Biochemist: The surface this nanobody covers is a mostly helical patch on a helix-turn-helix type 11 domain-containing protein from an Oscillospiraceae bacterium, rich in tyrosines and aliphatic side chains.

The target is: MNGKRIAPKTIVLYVLNVIKLYASAEYPVSQTAICNYLNEIGIPCDRKTVGRNVRYLQEFGYPIVHIPVKGYYLDGEALEKCKNKLVV

The starting nanobody is: QVQLQESGGGLVQPGGSLRLSCAASGLDSGLGIMSWYRQAPGKERELVATTIFLVGTAQYADSVKGRFTISRDNAKNTVSLQMNSLKPEDTAVYYCNLRVFLPKGSEDYWGQGTQVTVSS

The predicted pose of the binder on its target:
Amino acid sequence: MNGKRIAPKTIVLYVLNVIKLYASAEYPVSQTAICNYLNEIGIPCDRKTVGRNVRYLQEFGYPIVHIPVKGYYLDGEALEKCKNKLVV
Amino acid sequence: QVQLQESGGGLVQPGGSLRLSCAASGLDSGLGIMSWYRQAPGKERELVATTIFLVGTAQYADSVKGRFTISRDNAKNTVSLQMNSLKPEDTAVYYCNLRVFLPKGSEDYWGQGTQVTVSS
């Protein structure tokens, strides 16, 4: 993202995909690591923005688990249960 | 301990192909950026290719564009470099780099290097 502007509302999708693609219960990703990674690849945001977007995803219904000190991961088993219960 | 294990280097004729591979092990987190660098004798190490898997883009040195393709398998923390239409100018030691994003900051890890020689 070589200096191009990123629509602020798309940051939530980048946060979701970092957690989905890179995190697991064994290797969660921290808010700081997500922030630094996104800035490194040209998606500017601060730690506060990352934290806020994780909350939005949880409020929407994504089963993102917070392991204190270590970070976040997406609970794949819980996600499958939600899919089976929702008509979306 | 994070370790990078490289493979796929060797001797090849001009116009030939090679595929380099690099696997990372010992990670506490999988969040990182994997890249290939190369260094020819008497020259500085230069970036050859990097992959930004999240956004589906890759960056290449101008000298290798159209000939080299970087790919990544996030499930295995593995990156590969497909090198086609090789030229003598591509002769170098190729290094895998992993930049890992941790709560304390980022850290760089380097492989041992693998020699690529393009010669008749």
């Amino acid at each position: 993202m070589n200096g191009k502007r990123i629509a602020p509302k798309t940051i939530v999708l980048y946060v979701l995909n970092v957690i989905k693609l890179y995190a697991s219960a064994e290797y969660p990703v921290s808010q700081t690591a997500i922030c630094n990674y996104l800035n490194e690849i040209g998606i500017p945001c601060d730690r506060k923005t990352v934290g806020r977007n994780v909350r939005y995803l949880q409020e929407f219904g994504y089963p993102i688990v917070h392991i204190p000190v270590k970070g976040y991961y997406l609970d794949g088993e819980a996600l499958e249960k939600c899919k089976n219960k929702l008509v979306v | 301990q994070v370790q990078l294990q490289e493979s796929g280097g060797g001797l090849v004729q001009p116009g030939g192909s090679l595929r380099l591979s690099c696997a990372a092990s010992g990670l506490d987190s999988g969040l990182g950026i994997m890249s290939w660098y190369r260094q020819a004798p008497g020259k500085e190490r230069e970036l050859v290719a990097t992959t930004i898997f999240l956004v589906g883009t890759a960056q290449y040195a101008d000298s290798v564009k159209g000939r080299f393709t970087i790919s990544r398998d996030n499930a295995k923390n593995t990156v590969s470099l497909q090198m086609n239409s090789l030229k003598p100018e591509d002769t170098a030691v190729y290094y895998c780099n992993l930049r890992v994003f941790l709560p304390k900051g980022s850290e760089d890890y380097w492989g041992q290097g693998t020699q690529v020689t393009v010669s008749s």

With each chain numbered sequentially, rather than by an antibody scheme, what sits where?

Structural biologist: The binder's L31 and I33 in CDR1, L54 in CDR2 and F101 in CDR3 gather around the target's Y37, while binder R99 forms a salt bridge with target E40. These structures and the effects on binding may be plausible, but they are all computed, not measured.

Biochemist: Is L54->W with F101->I a gain-of-affinity pair?

Structural biologist: No, it reduces predicted affinity. Binder L54 lies against the target's N17, V18 and Y37, and binder F101 against its A33, N36, Y37 and E40. The variant has no reliable placement, so I can't separate added bulk at one site from a lost ring at the other.

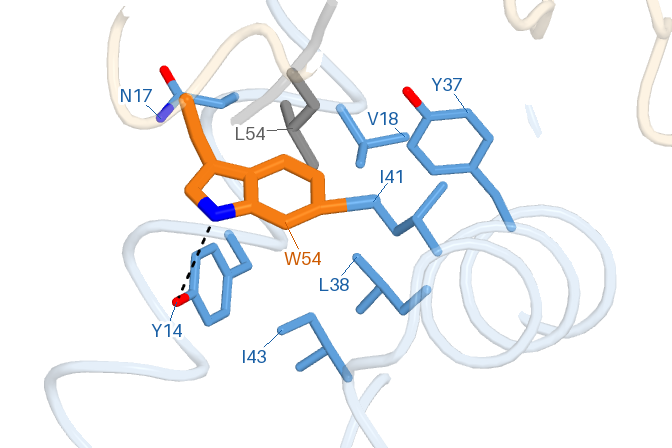
L54->W near target Y14, N17, V18 and Y37, with the old side chain gray, the new one orange and target residues blue. Here and below, any dashes link polar atoms that lie close in one sampled model; the text counts only contacts that most of the models share.

Biochemist: What's the verdict on F101->L alone?

Structural biologist: Unfavourable, with much weaker predicted binding and no dependable pose. Leucine is still hydrophobic, but it probably can't replace the broad, flat ring lying along the target helix from A33 to E40.

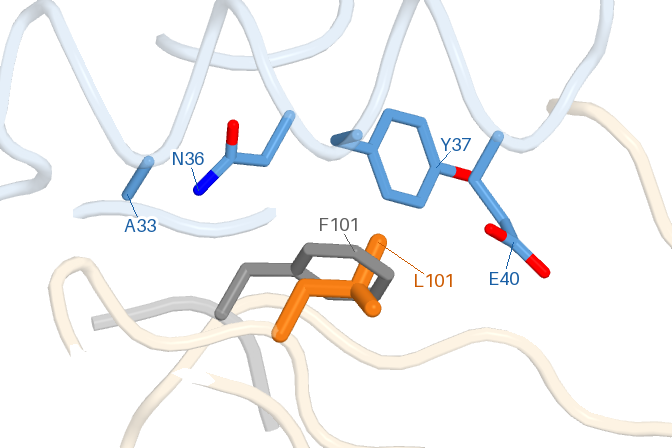
F101->L beside target A33, N36, Y37 and E40.

Biochemist: Rate I52->V: helps, hurts, or neutral?

Structural biologist: Hurts, by prediction, so the starting design remains the running best. This CDR2 isoleucine rests on target I41. Valine is a carbon shorter and may fill that contact less well, though the variant's placement is uncertain.

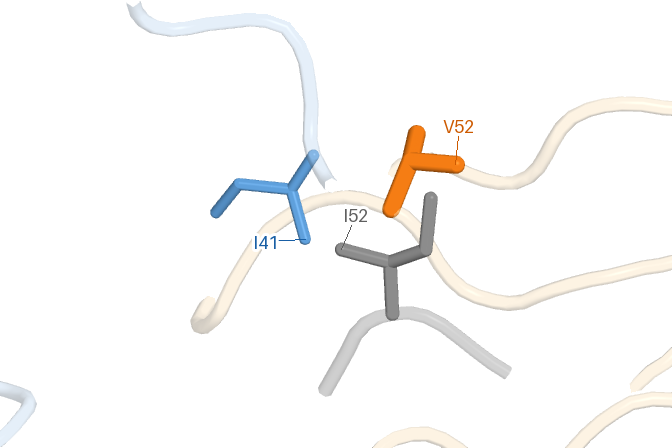
I52->V beside target I41.

Biochemist: Does G32->N help or hurt?

Structural biologist: It helps predicted binding, and this becomes the running best. The CDR1 glycine grazes target Y22 and Y37, whereas asparagine grazes only Y37, and binder I33 loses its contact with target I41. Those contacts don't explain the gain.

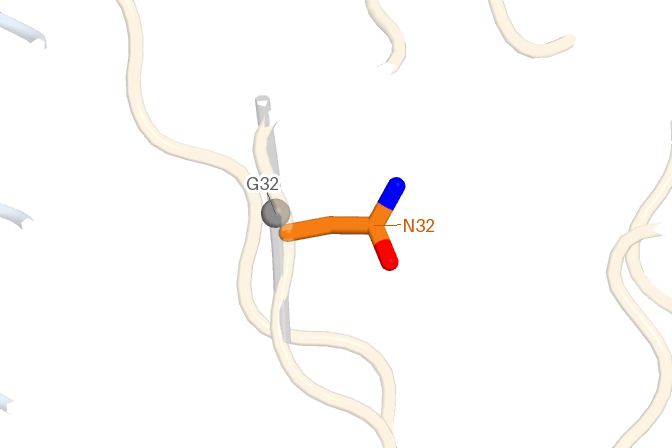
G32->N, with no target residue near enough to be drawn.

Biochemist: Does L54->F improve binding, or is it a liability?

Structural biologist: It's a predicted liability. In the running best, the leucine meets target N17, V18, Y22 and Y37. Phenylalanine adds Y14 and L21 but gives up Y22, and binder L31 comes off target V29. I infer that the site suits leucine's shape better than a large ring.

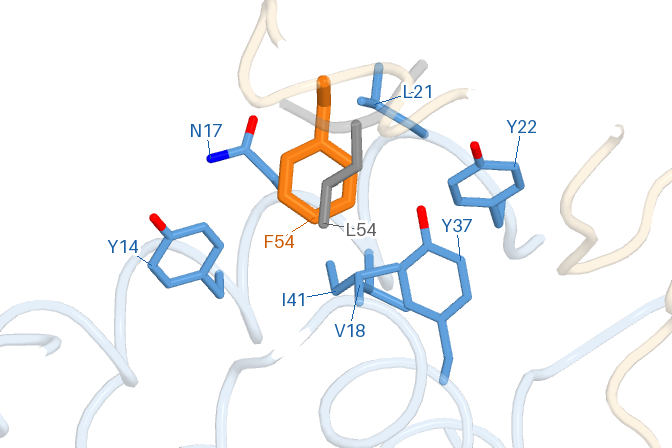
L54->F among target Y14, N17, V18, L21, Y22 and Y37.

Biochemist: Would the L54->Q variant bind the target less well than the running best?

Structural biologist: Yes, it's expected to bind less well. Leucine's packing gives way to glancing contact with target L21 and Y22. A polar amide is costly to bury, so this position seems to need hydrophobicity as well as shape.

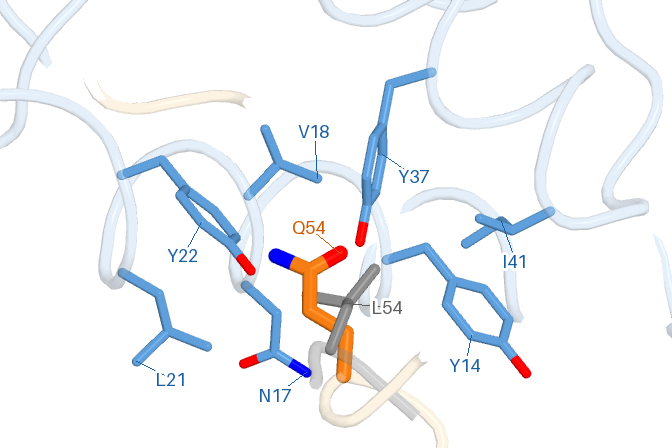
L54->Q among target N17, V18, L21, Y22 and Y37.

Biochemist: With binder N32 now present, is I52->V a gain-of-affinity substitution?

Structural biologist: No, computed affinity falls here too. Valine still sits on target I41, and binder L54 now reaches that residue as well. A looser fit is possible, but the contacts alone don't account for the loss.

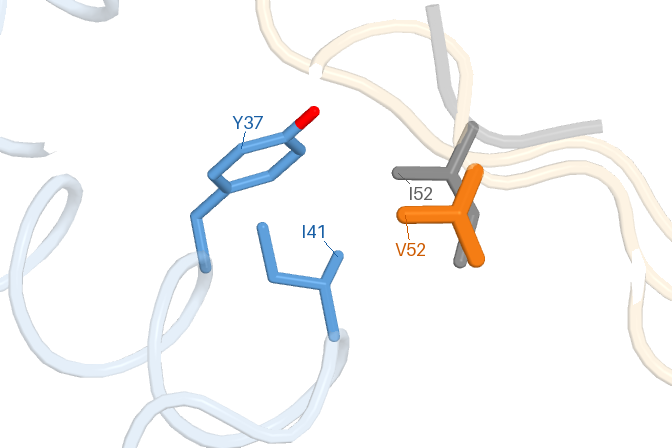
I52->V near target Y37 and I41.

Biochemist: What's the verdict on I33->S?

Structural biologist: Unfavourable, with far weaker modelled binding. The CDR1 isoleucine leans on target Y37, and the serine variant can't be placed with confidence. A small hydroxyl side chain presumably offers that ring too little nonpolar surface.

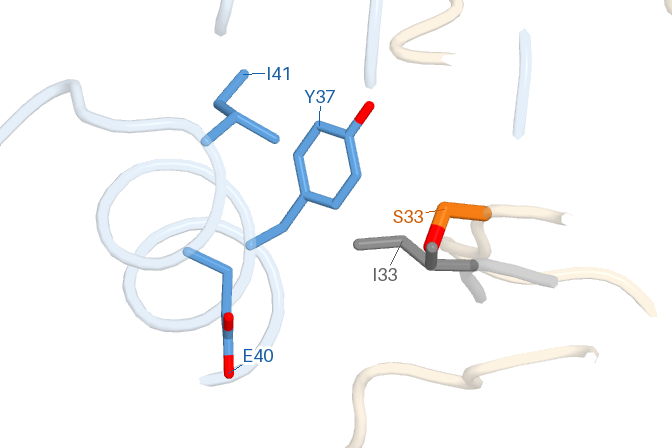
I33->S beside target Y37, E40 and I41.

Biochemist: How do you rate L31->R: helps, hurts, or neutral?

Structural biologist: Hurts badly, in the prediction. This CDR1 leucine nestles among target V18, Y22, V29, A33 and Y37. With arginine, no trustworthy pose emerges, probably because a long, charged side chain suits that hydrophobic hollow poorly.

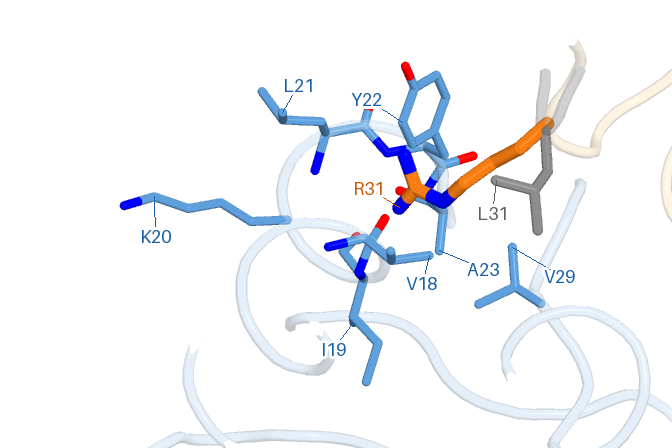
L31->R, with the variant laid onto the earlier design's pose, near target V18, L21, Y22 and V29.

Biochemist: Does G30->R help or hurt?

Structural biologist: It hurts predicted binding. Either residue only skims target Y22, but with arginine the neighbouring binder L31 loses target V29 and A33. The cost may be indirect, through a shift in how CDR1 seats that leucine.

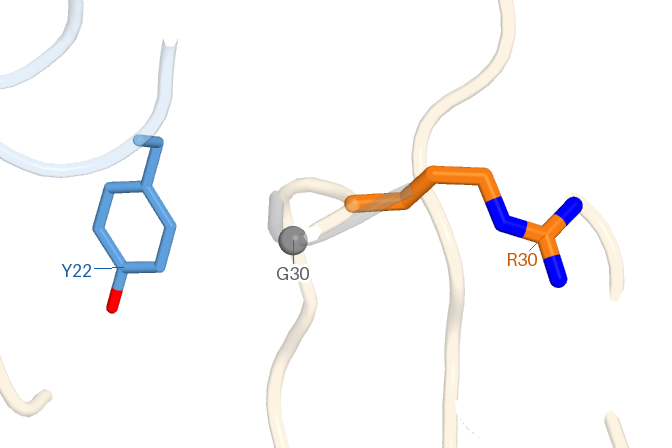
G30->R beside target Y22.

Biochemist: Does G105->D improve binding, or is it a liability?

Structural biologist: Neither; it's predicted to be about neutral and isn't kept. This CDR3 position just brushes target N36 either way. Binder R99 gains packing on target E40, and binder P103 trades packing on target S30 for a backbone hydrogen bond, with no evident net benefit.

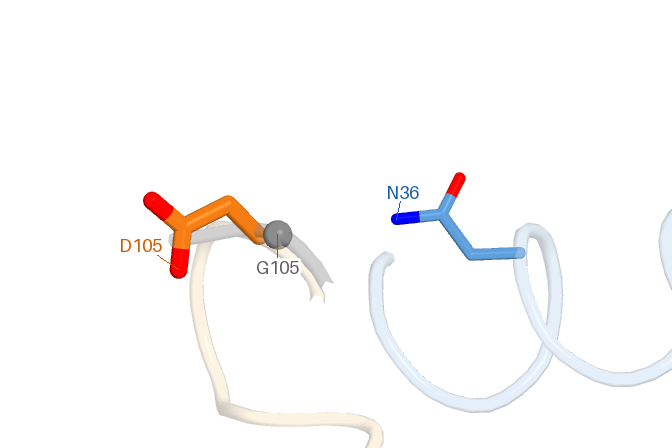
G105->D beside target N36.

Biochemist: Would the variant with D28->N and F101->W bind less well than the running best?

Structural biologist: Yes, far less well as modelled, and its placement is unresolved. Binder D28, in CDR1, hardly reaches target Y27, while binder F101 lies on target N36, Y37 and E40. An oversized ring is a reasonable suspect, but neither change is tested alone.

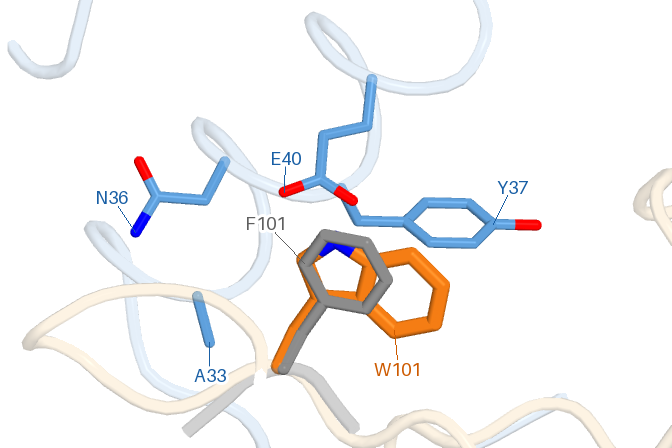
F101->W beside target A33, N36, Y37 and E40.

Biochemist: Does L31->T together with V55->F give a gain in affinity?

Structural biologist: No, predicted affinity drops sharply, with no convincing pose. Threonine is smaller and more polar than the leucine filling the hollow by target V18 and Y37, and phenylalanine adds bulk where CDR2's V55 meets target Y14. Either or both could be responsible.

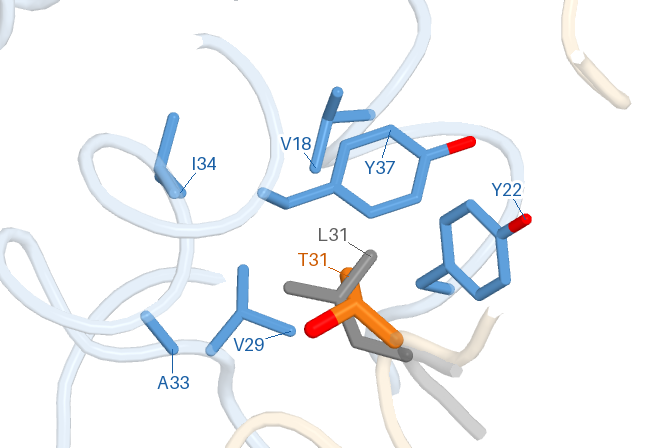
L31->T among target V18, Y22, V29, A33 and Y37.

Biochemist: What's the verdict on D28->M with V55->L?

Structural biologist: Favourable: predicted binding improves, and both enter the running best. Binder L55 keeps target Y14 and extends to I41. Methionine has no consistent contact, losing aspartate's faint one with target Y27, but binder S29 now settles on that ring, while binder L31 releases target V29. Leucine's longer reach could explain the gain, though the credit belongs to the pair.

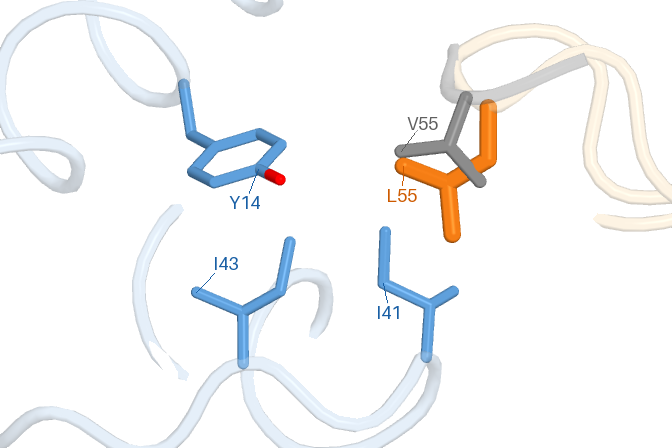
V55->L near target Y14, I41 and I43.

Biochemist: Rate I52->S with R99->Y: helps, hurts, or neutral?

Structural biologist: Hurts severely, by prediction, leaving no well-defined complex. Serine removes the hydrophobic side chain that rests on target I41, and tyrosine can't make CDR3's salt bridge to target E40. Their shares of the loss can't be separated.

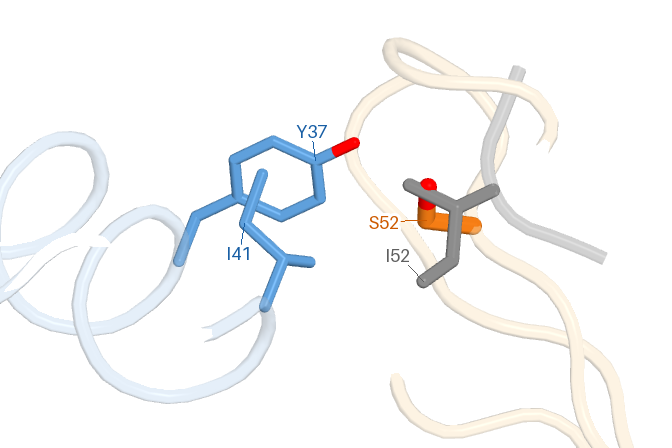
I52->S near target Y37 and I41.

Biochemist: Does P103->R help or hurt?

Structural biologist: Neither, as computed, so proline stays. Arginine keeps this CDR3 position's contact with target S30 and adds V69. Perhaps that extra contact is too exposed to repay the cost of ordering a flexible side chain.

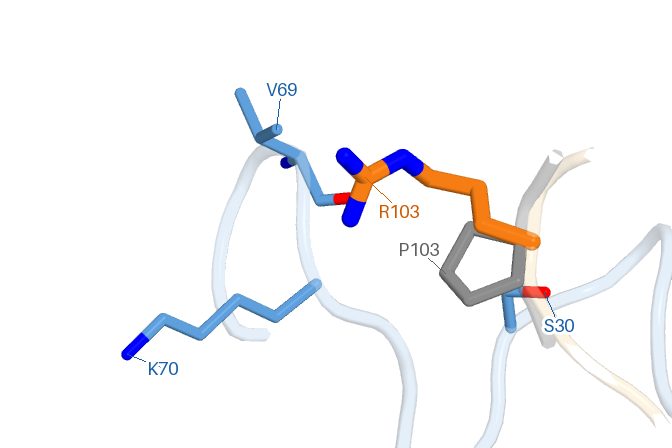
P103->R near target S30, V69 and K70.

Biochemist: Does I33->L improve binding, or is it a liability?

Structural biologist: It improves predicted binding and joins the running best. Isoleucine at this stage packs only against target Y37, whereas leucine spans Y37, E40 and I41, recovering contacts seen in the starting design. Moving the branch farther from the backbone apparently fits the same nonpolar volume better against the helix.

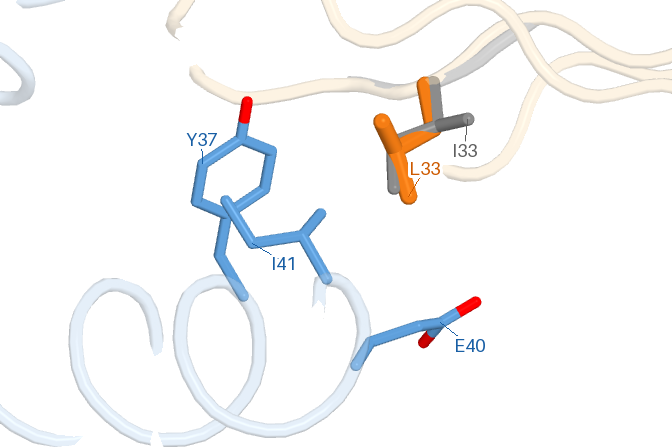
I33->L beside target Y37, E40 and I41.

Biochemist: Would the variant with G30->L and F53->E bind less well than the running best?

Structural biologist: No, it's expected to bind better, and both changes are kept. Binder G30 lightly touches target Y22 and Y27, and leucine only Y27. In CDR2, F53's packing on target L21 gives way to glutamate's slight contact with Y22. Meanwhile, binder L54 gains target I41, and binder R99 adds packing on target E40. The benefit may come from that resettling, but I can't assign it to either change.

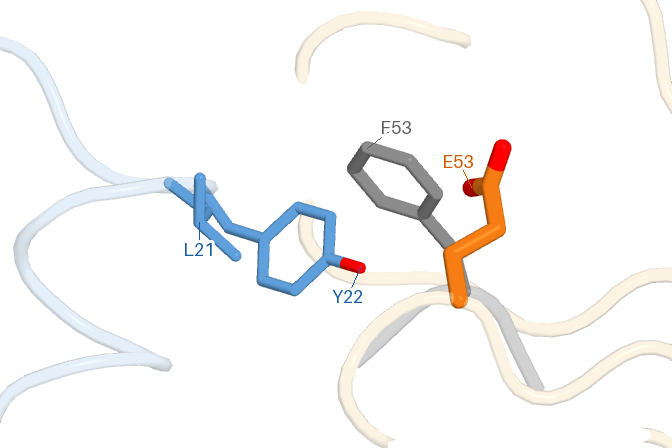
F53->E near target L21 and Y22.

Biochemist: Which design comes out best overall?

Structural biologist: The one carrying D28->M, G30->L, G32->N, I33->L, F53->E and V55->L, which is predicted to bind far better than the start and has a confidently modelled interface.

Its sequence is: QVQLQESGGGLVQPGGSLRLSCAASGLMSLLNLMSWYRQAPGKERELVATTIELLGTAQYADSVKGRFTISRDNAKNTVSLQMNSLKPEDTAVYYCNLRVFLPKGSEDYWGQGTQVTVSS

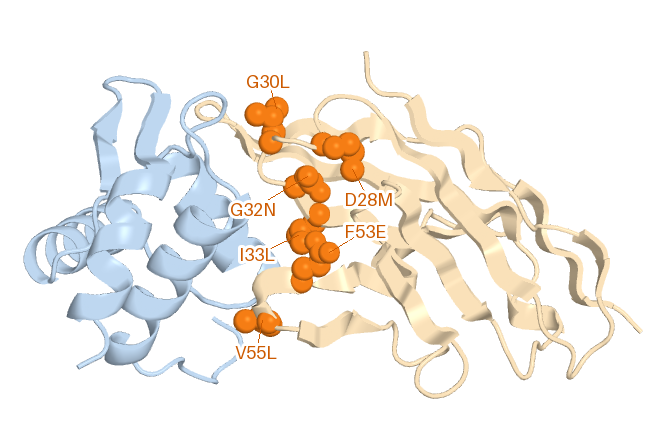
The whole final complex, with the target pale blue, the binder pale orange and side chains that differ from the start as orange spheres.

Biochemist: So what does this target want from a binder?

Structural biologist: The predictions favour closely fitted hydrophobic side chains around the target's Y37 and I41. Leucine suits binder positions 31 and 54, both facing target V18, Y22 and Y37, with 54 also making a backbone hydrogen bond to Y22. Leucine at 33 and isoleucine at 52 cover target I41, as does leucine at 55, though its support comes from a paired change. In CDR3, they favour keeping phenylalanine at 101 and, less certainly, arginine at 99 opposite target E40, while 103 and 105 each tolerate a charged replacement.

They argue against polar or charged residues at binder positions 31, 33 and 54, large rings at 54, shortening 52, and arginine at 30. Reaching more target residues isn't enough in itself; the fit of the central side chains appears to matter more.